The starting design was a nanobody directed at a ribonuclease P protein component from Actinomycetes. The structures and outcomes described here are a model's predictions, plausible but untested by experiment. Residues are numbered sequentially along each chain, not by an antibody scheme.

Target sequence: MLPSRYRLRRSSDFKAVLRRGRRVAGRYIVVYLSTSDTDRPGPQAGFVVGRNVGGAVVRNRIRRRLRHIVAARLAVIPARKRIVVRALPAAAAASFAELAAEFDRLLGRLTQTKNSQGTS

Starting design: QVQLVESGGSLVQPGGSLRLSCAASGRTSSLAIMGWFRQAPGKEREFVAAILLSSGFANYADSAKGRFTLSRDNTKNTVYLQMNSLKPDDTAVYYCAAITNPGYFPYYRDSAYWGQGTQVTVSS

Here is the predicted structure of the unmutated complex.
Amino acid sequence: MLPSRYRLRRSSDFKAVLRRGRRVAGRYIVVYLSTSDTDRPGPQAGFVVGRNVGGAVVRNRIRRRLRHIVAARLAVIPARKRIVVRALPAAAAASFAELAAEFDRLLGRLTQTKNSQGTS
Amino acid sequence: QVQLVESGGSLVQPGGSLRLSCAASGRTSSLAIMGWFRQAPGKEREFVAAILLSSGFANYADSAKGRFTLSRDNTKNTVYLQMNSLKPDDTAVYYCAAITNPGYFPYYRDSAYWGQGTQVTVSS
Repeated sequence: MLPSRYRLRRSSDFKAVLRRGRRVAGRYIVVYLSTSDTDRPGPQAGFVVGRNVGGAVVRNRIRRRLRHIVAARLAVIPARKRIVVRALPAAAAASFAELAAEFDRLLGRLTQTKNSQGTS
Repeated sequence: QVQLVESGGSLVQPGGSLRLSCAASGRTSSLAIMGWFRQAPGKEREFVAAILLSSGFANYADSAKGRFTLSRDNTKNTVYLQMNSLKPDDTAVYYCAAITNPGYFPYYRDSAYWGQGTQVTVSS
């Protein structure tokens, strides 16, 4: 479960992220990232799962999976950022692992810096 | 089950550097992130840095930015925290943490794994 202090609440904040945020699309999801003007210490996250994904049971399942994926990764989402994850129709057939791997890939592209890649 | 073993904690002078390691063993394939928290005496545990194991992307607390670098070696299931320009305020027990899929950070006693801690002391 994603704690309430990390949830986008206001419709206007949602719309601002979707309109003005950087976005990257994959096969299953689209991830939006913008800088928050709030003074809350942690990131804020929101989820969009529309009727084009499926019926109510399917949409609730996908929404729950995306919440879990983001909740497990809150520490790597920069503070004062707002993130929105939108499901695409293909998400209905994706496994949890496929959704999680795609989220990680898209987040990396949104937050990429050339000099911060780790050396192993 | 995942076990975490920290190492590298020591006494150093202000301005010095220290490298912490955290090796993960057991069922590590499900890990999503690894990171570091610290706790000074009489204070609450605070976030220091975390790294996404799939990509190597790292995020830092404001107090760590510019001085600390977190990296990973997936072949060893190990993360490293390089700490430079150390200050007395950095004195704490440093704890490695790992979160699996699915899991909740930082609330999850049951989904987060913690190491035993390694003491870092910055003093002249």

The nanobody sat on a largely helical face of the target. In CDR2, Ala50, Leu52, Phe57 and Asn59 gathered around the target's Ala75, Val76 and Pro78, joined by Ile33 of CDR1 and framework Phe47. The binder's Ser54 hydrogen-bonded to the target's Asp104. From CDR3, Ile99, Pro102 and Tyr107 lay against the target's Ala72, Phe96 and Pro3, respectively, and Asn101 hydrogen-bonded to its Arg73. This design served as the initial running best.

## Candidate 1: position 99

With alanine in place of Ile99 in CDR3, computed binding went down sharply. Isoleucine had rested on the target's Ala72, whereas the variant could not be placed reliably. A methyl group was probably too short to reach so small a partner.

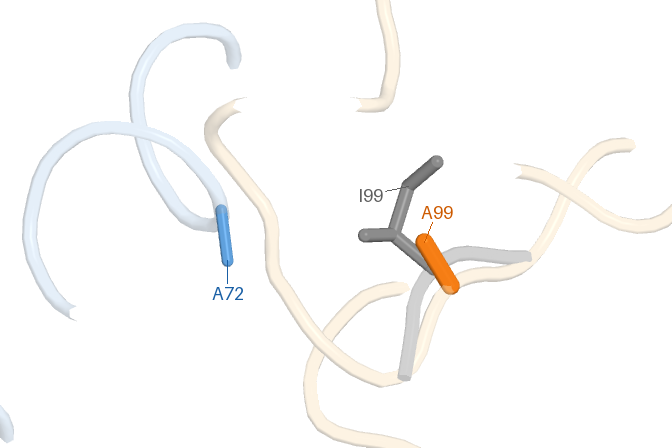
Alanine in place of Ile99, overlaid on the earlier pose near the target's Ala72, with the old side chain gray, the new one orange and the target blue. These views use one predicted model apiece and draw its polar contacts as dashes; the text goes by what most predictions agree on, which may be fewer bonds.

## Candidate 2: position 52

Tryptophan in place of Leu52 in CDR2 was predicted to be highly damaging. Leucine had fitted against the target's Val76 and Asp104, and no dependable pose emerged with tryptophan. The rigid indole may have been too large for that space.

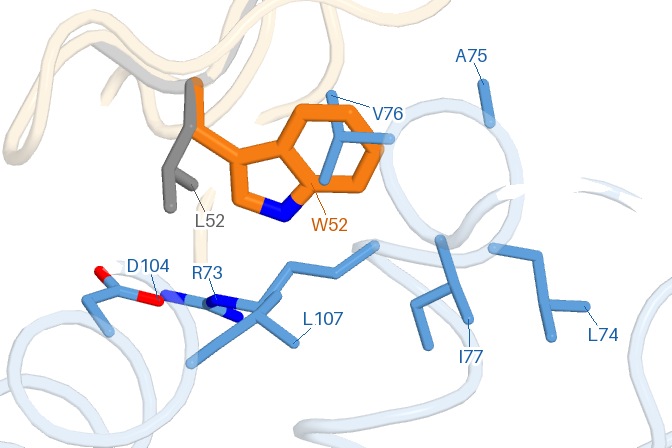
Tryptophan in place of Leu52, overlaid on the earlier pose near the target's Arg73, Val76, Asp104 and Leu107.

## Candidate 3: position 59

Valine in place of Asn59 in CDR2 greatly reduced predicted binding. Asparagine had hydrogen-bonded to the target's Ala75 backbone while contacting Val76 and Pro78. A valine side chain cannot form that bond, which may explain why the variant's position was uncertain.

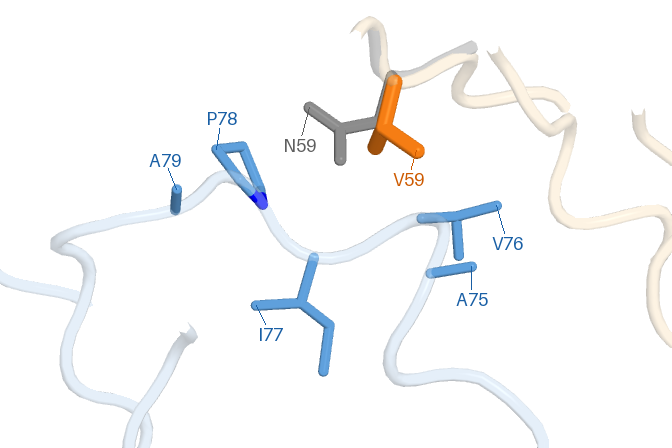
Valine in place of Asn59, overlaid on the earlier pose near the target's Ala75, Val76 and Pro78.

## Candidate 4: position 54

Leucine in place of Ser54 in CDR2 was predicted to diminish binding substantially. The serine's hydrogen bond to the target's Asp104 gave way to a glancing contact. The nanobody shifted, separating its Ile99 and Pro102 from the target's Ala72 and Phe96. A hydroxyl probably suited the carboxylate better than a bulky hydrocarbon did.

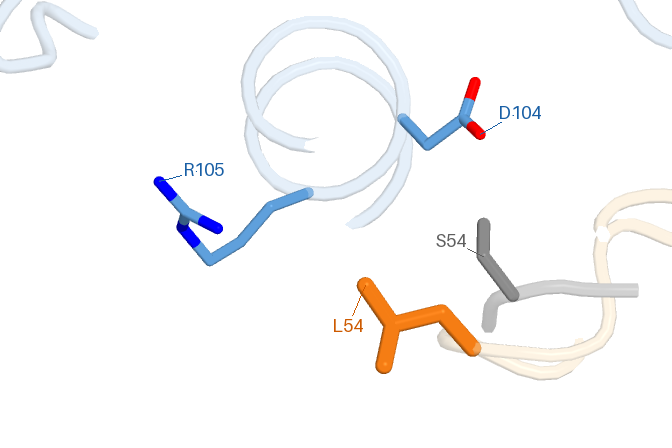
Leucine in place of Ser54, with the target's Asp104 and Arg105.

## Candidate 5: positions 50 and 59

This candidate had phenylalanine in place of Ala50 and leucine in place of Asn59, and computed binding fell steeply. Both original CDR2 residues had met the target's Ala75, and the variant had no reliable pose. Crowding by the ring or loss of the asparagine's hydrogen bond could each have been responsible.

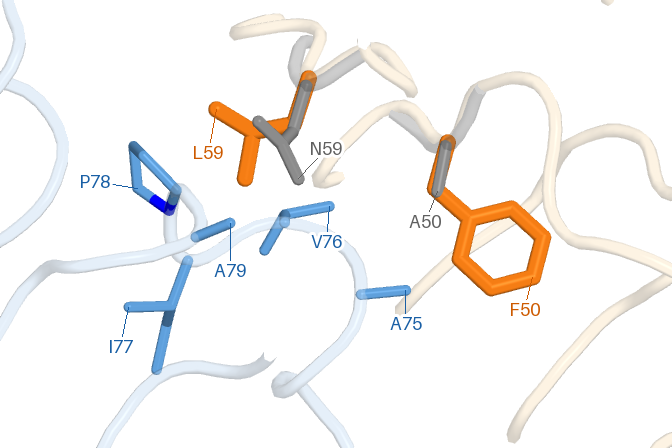
Phenylalanine in place of Ala50 and leucine in place of Asn59, overlaid on the earlier pose near the target's Ala75, Val76 and Pro78.

## Candidate 6: positions 57 and 110

Tyrosine in place of Phe57 in CDR2, together with serine in place of Asp110 in CDR3, was predicted to boost binding. Tyrosine kept the ring's contacts with the target's Val76 and Thr111 but exchanged Pro78 for Gly108. Serine brushed the target's Ala72, where aspartate had made no stable contact. As the pose shifted, the binder's Pro102 reached Ala72 and its Tyr108 met the target's Arg64 and Arg65.

The broader CDR3 contact may account for the gain, although neither replacement was tested alone. Both were carried forward in the new running best.

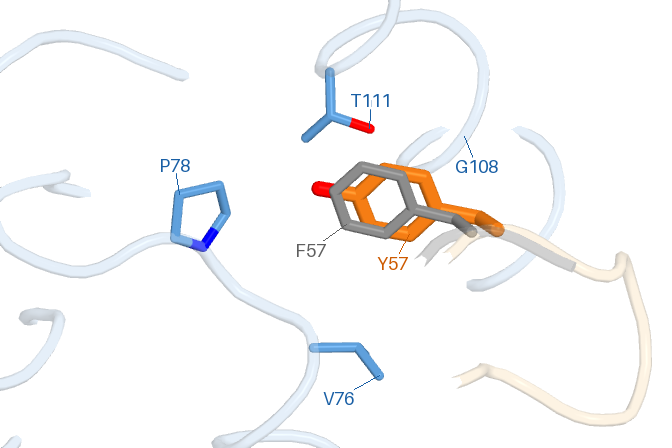
Tyrosine in place of Phe57, with the target's Val76, Pro78, Gly108 and Thr111.

## Candidate 7: positions 50 and 106

Predicted binding was much reduced by glutamate in place of Ala50 combined with leucine in place of Pro106. Alanine had contacted the target's Ala75, and the backbone of the CDR3 proline had hydrogen-bonded to its Arg64. The model found no convincing placement for the variant. A charge at a tight nonpolar contact and a more flexible loop were both possible causes.

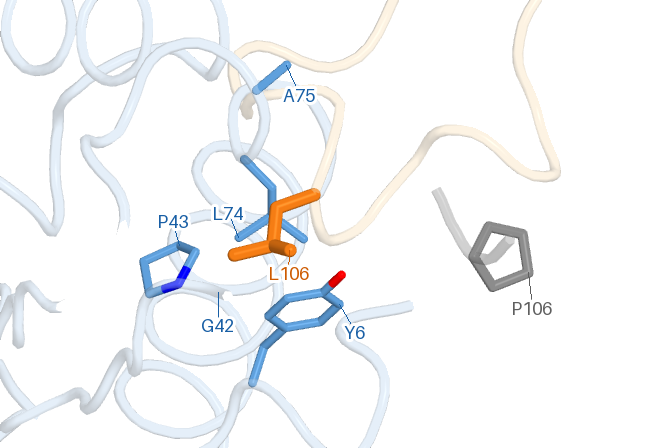
Leucine in place of Pro106, overlaid on the earlier pose, with the target's Tyr6, Gly42, Pro43, Leu74 and Ala75.

## Candidate 8: position 109

Glutamate in place of the binder's Arg109 in CDR3 was predicted to be severely damaging. Neither side chain touched the target consistently. The pose nevertheless moved, and the binder's Leu52 and Ser54 lost the target's Arg73 and Asp104, respectively. Direct contacts did not explain this, although the charge reversal might have altered the loop's conformation.

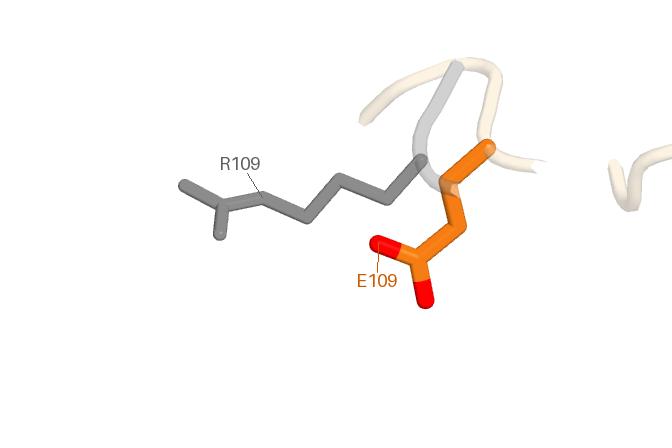
Glutamate in place of the binder's Arg109, with no target residue close enough to be drawn.

## Candidate 9: position 99

With threonine in place of Ile99, computed binding went down. Threonine only grazed the target's Ala72. In the shifted pose, the binder's Tyr108 gained the target's Pro3, but its Leu52, Ser54 and Pro102 lost packing against Arg73, Asp104 and His68, respectively. Threonine retained isoleucine's branching but apparently lacked its nonpolar reach.

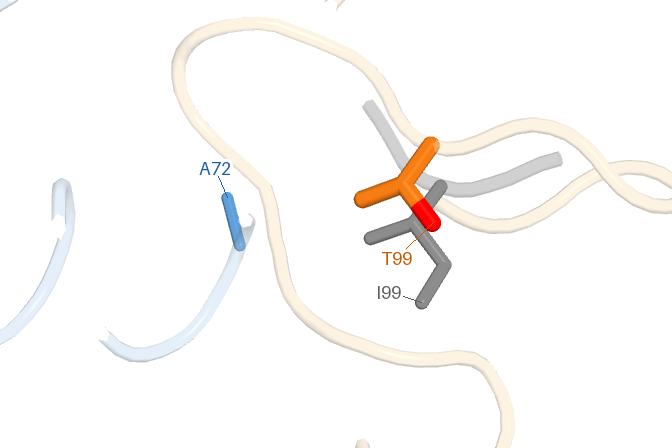
Threonine in place of Ile99, with the target's Ala72.

## Candidate 10: positions 52 and 110

Phenylalanine in place of Leu52, paired with histidine in place of Ser110, was predicted to diminish binding greatly. The phenyl ring kept the target's Asp104 and reached Leu107, but gave up Arg73 and Val76. Histidine lost serine's light contact with the target's Ala72.

The nanobody moved, its Ala50 sliding from the target's Ala75 to Val76 while its Phe37 met Ala75. The binder's Ser54 also lost its hydrogen bond to Asp104. The ring may have displaced CDR2, but histidine could have contributed too.

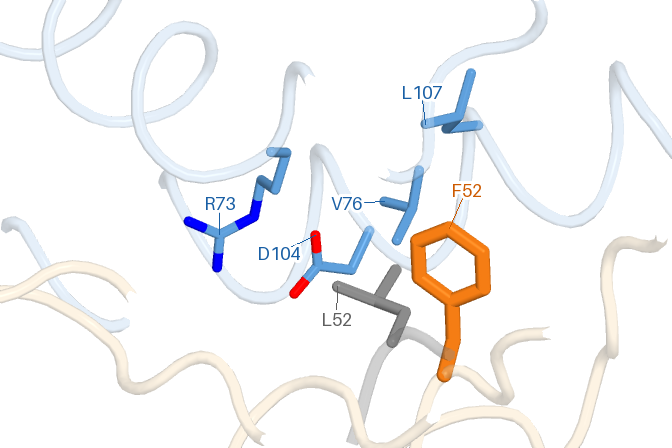
Phenylalanine in place of Leu52, with the target's Arg73, Val76, Asp104 and Leu107.

## Candidate 11: position 50

Predicted binding was reduced with valine in place of Ala50. Valine retained the target's Ala75 and added Val76, but the binder's Leu52 lost its own contact with Val76. The extra bulk seemed to compete with a neighbor instead of filling an empty space.

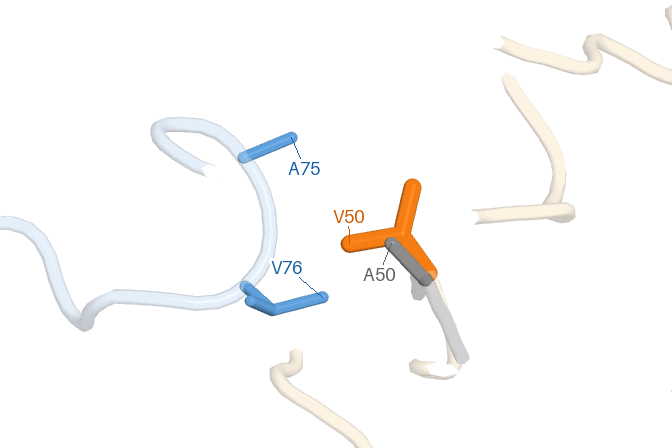
Valine in place of Ala50, with the target's Ala75 and Val76.

## Candidate 12: positions 55 and 107

Aspartate in place of Ser55 in CDR2 and leucine in place of Tyr107 in CDR3 together sent computed binding far down. Serine had only skimmed the target's Asp104, and tyrosine its Arg64 and His68. The variant's placement was unreliable. Repulsion between the two aspartates, or loss of the tyrosine's support for CDR3, might have contributed.

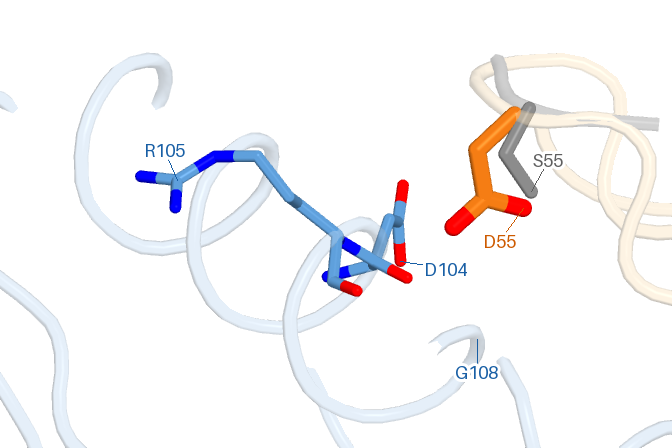
Aspartate in place of Ser55, overlaid on the earlier pose near the target's Asp104, Arg105 and Gly108.

## Candidate 13: positions 50 and 102

The combination of serine in place of Ala50 and valine in place of Pro102 was predicted to be very damaging. Alanine had lain against the target's Ala75, and the CDR3 proline among His68, Ala72 and Phe96. No trustworthy pose resulted. Serine added polarity at a nonpolar contact and valine removed a loop-stiffening ring, so either could have mattered.

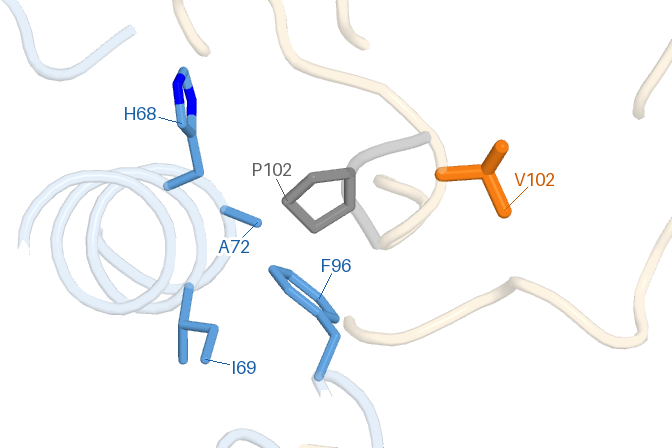
Valine in place of Pro102, overlaid on the earlier pose near the target's His68, Ile69, Ala72 and Phe96.

## Candidate 14: positions 52 and 59

With tyrosine in place of Leu52 and phenylalanine in place of Asn59, predicted binding was strongly reduced. Both original residues had contacted the target's Val76, and asparagine had bonded to the Ala75 backbone. The variant lacked a well-defined pose, perhaps because the pair crowded Val76 while removing that bond.

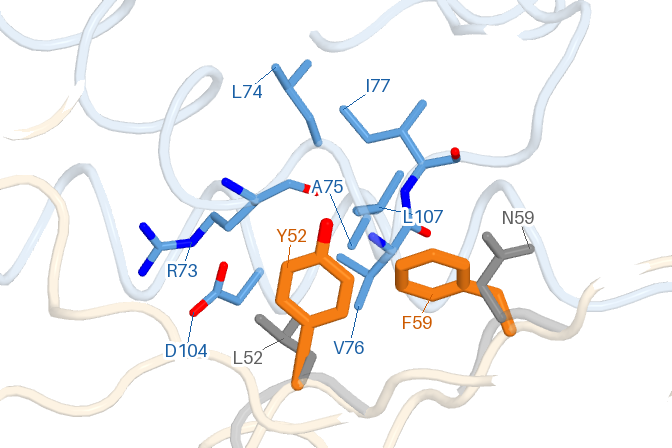
Tyrosine in place of Leu52 and phenylalanine in place of Asn59, overlaid on the earlier pose near the target's Arg73, Ala75, Val76 and Asp104.

## Candidate 15: position 99

Glycine in place of Ile99 was predicted to diminish binding severely. The side chain that had covered the target's Ala72 was gone, and the complex could not be modelled with confidence. With the alanine and threonine results, this suggested a need for a sizeable nonpolar group.

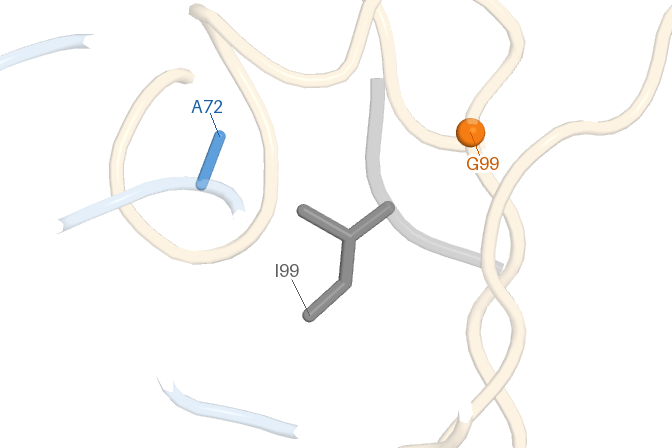
Glycine in place of Ile99, with the target's Ala72.

## Candidate 16: positions 52 and 54

Computed binding dropped heavily with asparagine in place of both Leu52 and Ser54. Leucine had contacted the target's Arg73, Val76 and Asp104, and serine had bonded to Asp104. The variant's pose was unresolved. An amide at 52 probably suited Val76 poorly, while one at 54 may have been too long to reproduce serine's bond.

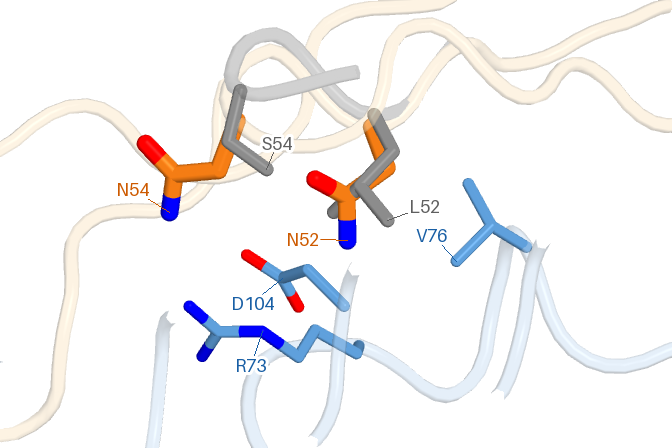
Asparagine in place of Leu52 and Ser54, overlaid on the earlier pose near the target's Arg73, Val76 and Asp104.

## Candidate 17: positions 52 and 106

Asparagine in place of both Leu52 and Pro106 was predicted to be highly damaging. Leucine had packed around the target's Val76, and the proline's backbone had bonded to its Arg64. No reliable pose was obtained. Lost hydrophobic packing was a plausible cause, but a looser CDR3 could not be excluded.

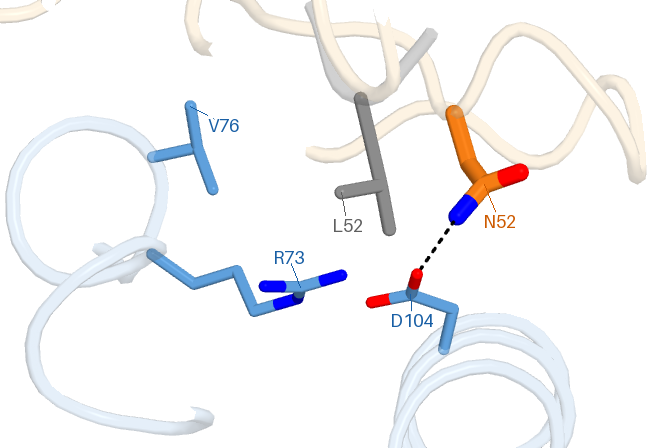
Asparagine in place of Leu52, with the target's Arg73, Val76 and Asp104.

## Candidate 18: position 55

Tyrosine in place of Ser55 was predicted to be advantageous. Whereas serine had scarcely reached the target's Asp104, tyrosine lay against Arg105 and Gly108, and the binder's Asn59 regained the target's Pro78. Aromatic rings pack well along arginine side chains, and glycine probably left room for a close approach. This candidate became the running best.

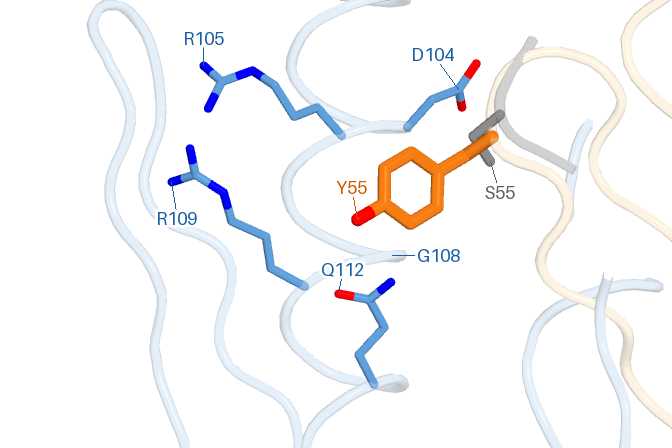
Tyrosine in place of Ser55, with the target's Asp104, Arg105, Gly108, Arg109 and Gln112.

## The resulting design

The best design overall was candidate 18, with tyrosine in place of Ser55 and Phe57 and serine in place of Asp110. Its predicted binding was improved over the start, and its interface was modelled with moderate confidence.

Final design: QVQLVESGGSLVQPGGSLRLSCAASGRTSSLAIMGWFRQAPGKEREFVAAILLSYGYANYADSAKGRFTLSRDNTKNTVYLQMNSLKPDDTAVYYCAAITNPGYFPYYRSSAYWGQGTQVTVSS

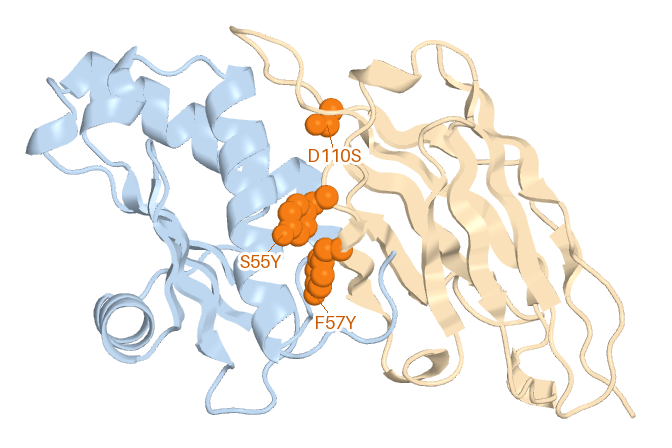
The whole final complex, with the target pale blue, the binder pale orange and the side chains that differ from the start as orange spheres.

The predictions favored a close nonpolar fit to the target's Ala72, Ala75 and Val76, using a long branched side chain at binder position 99, a small one at 50 and leucine at 52. They also favored two polar anchors, the binder's Ser54 to the target's Asp104 and its Asn59 to the Ala75 backbone. Tyrosine at binder position 55 extended the interface over the target's Arg105 and Gly108, while Tyr57 and Ser110 were supported only as a pair. In CDR3, Asn101 bonded to the target's Arg73, and Pro102 and Tyr108 covered the patch around its His68 and Phe96, although none was tested alone.

The predictions argued against shortening the side chain at binder position 99, adding bulk at 50 or 52, making 54 or 59 hydrophobic, and reversing the charge at 109. Replacing the binder's Pro102, Pro106 or Tyr107 was also disfavored, but the evidence there came only from paired replacements.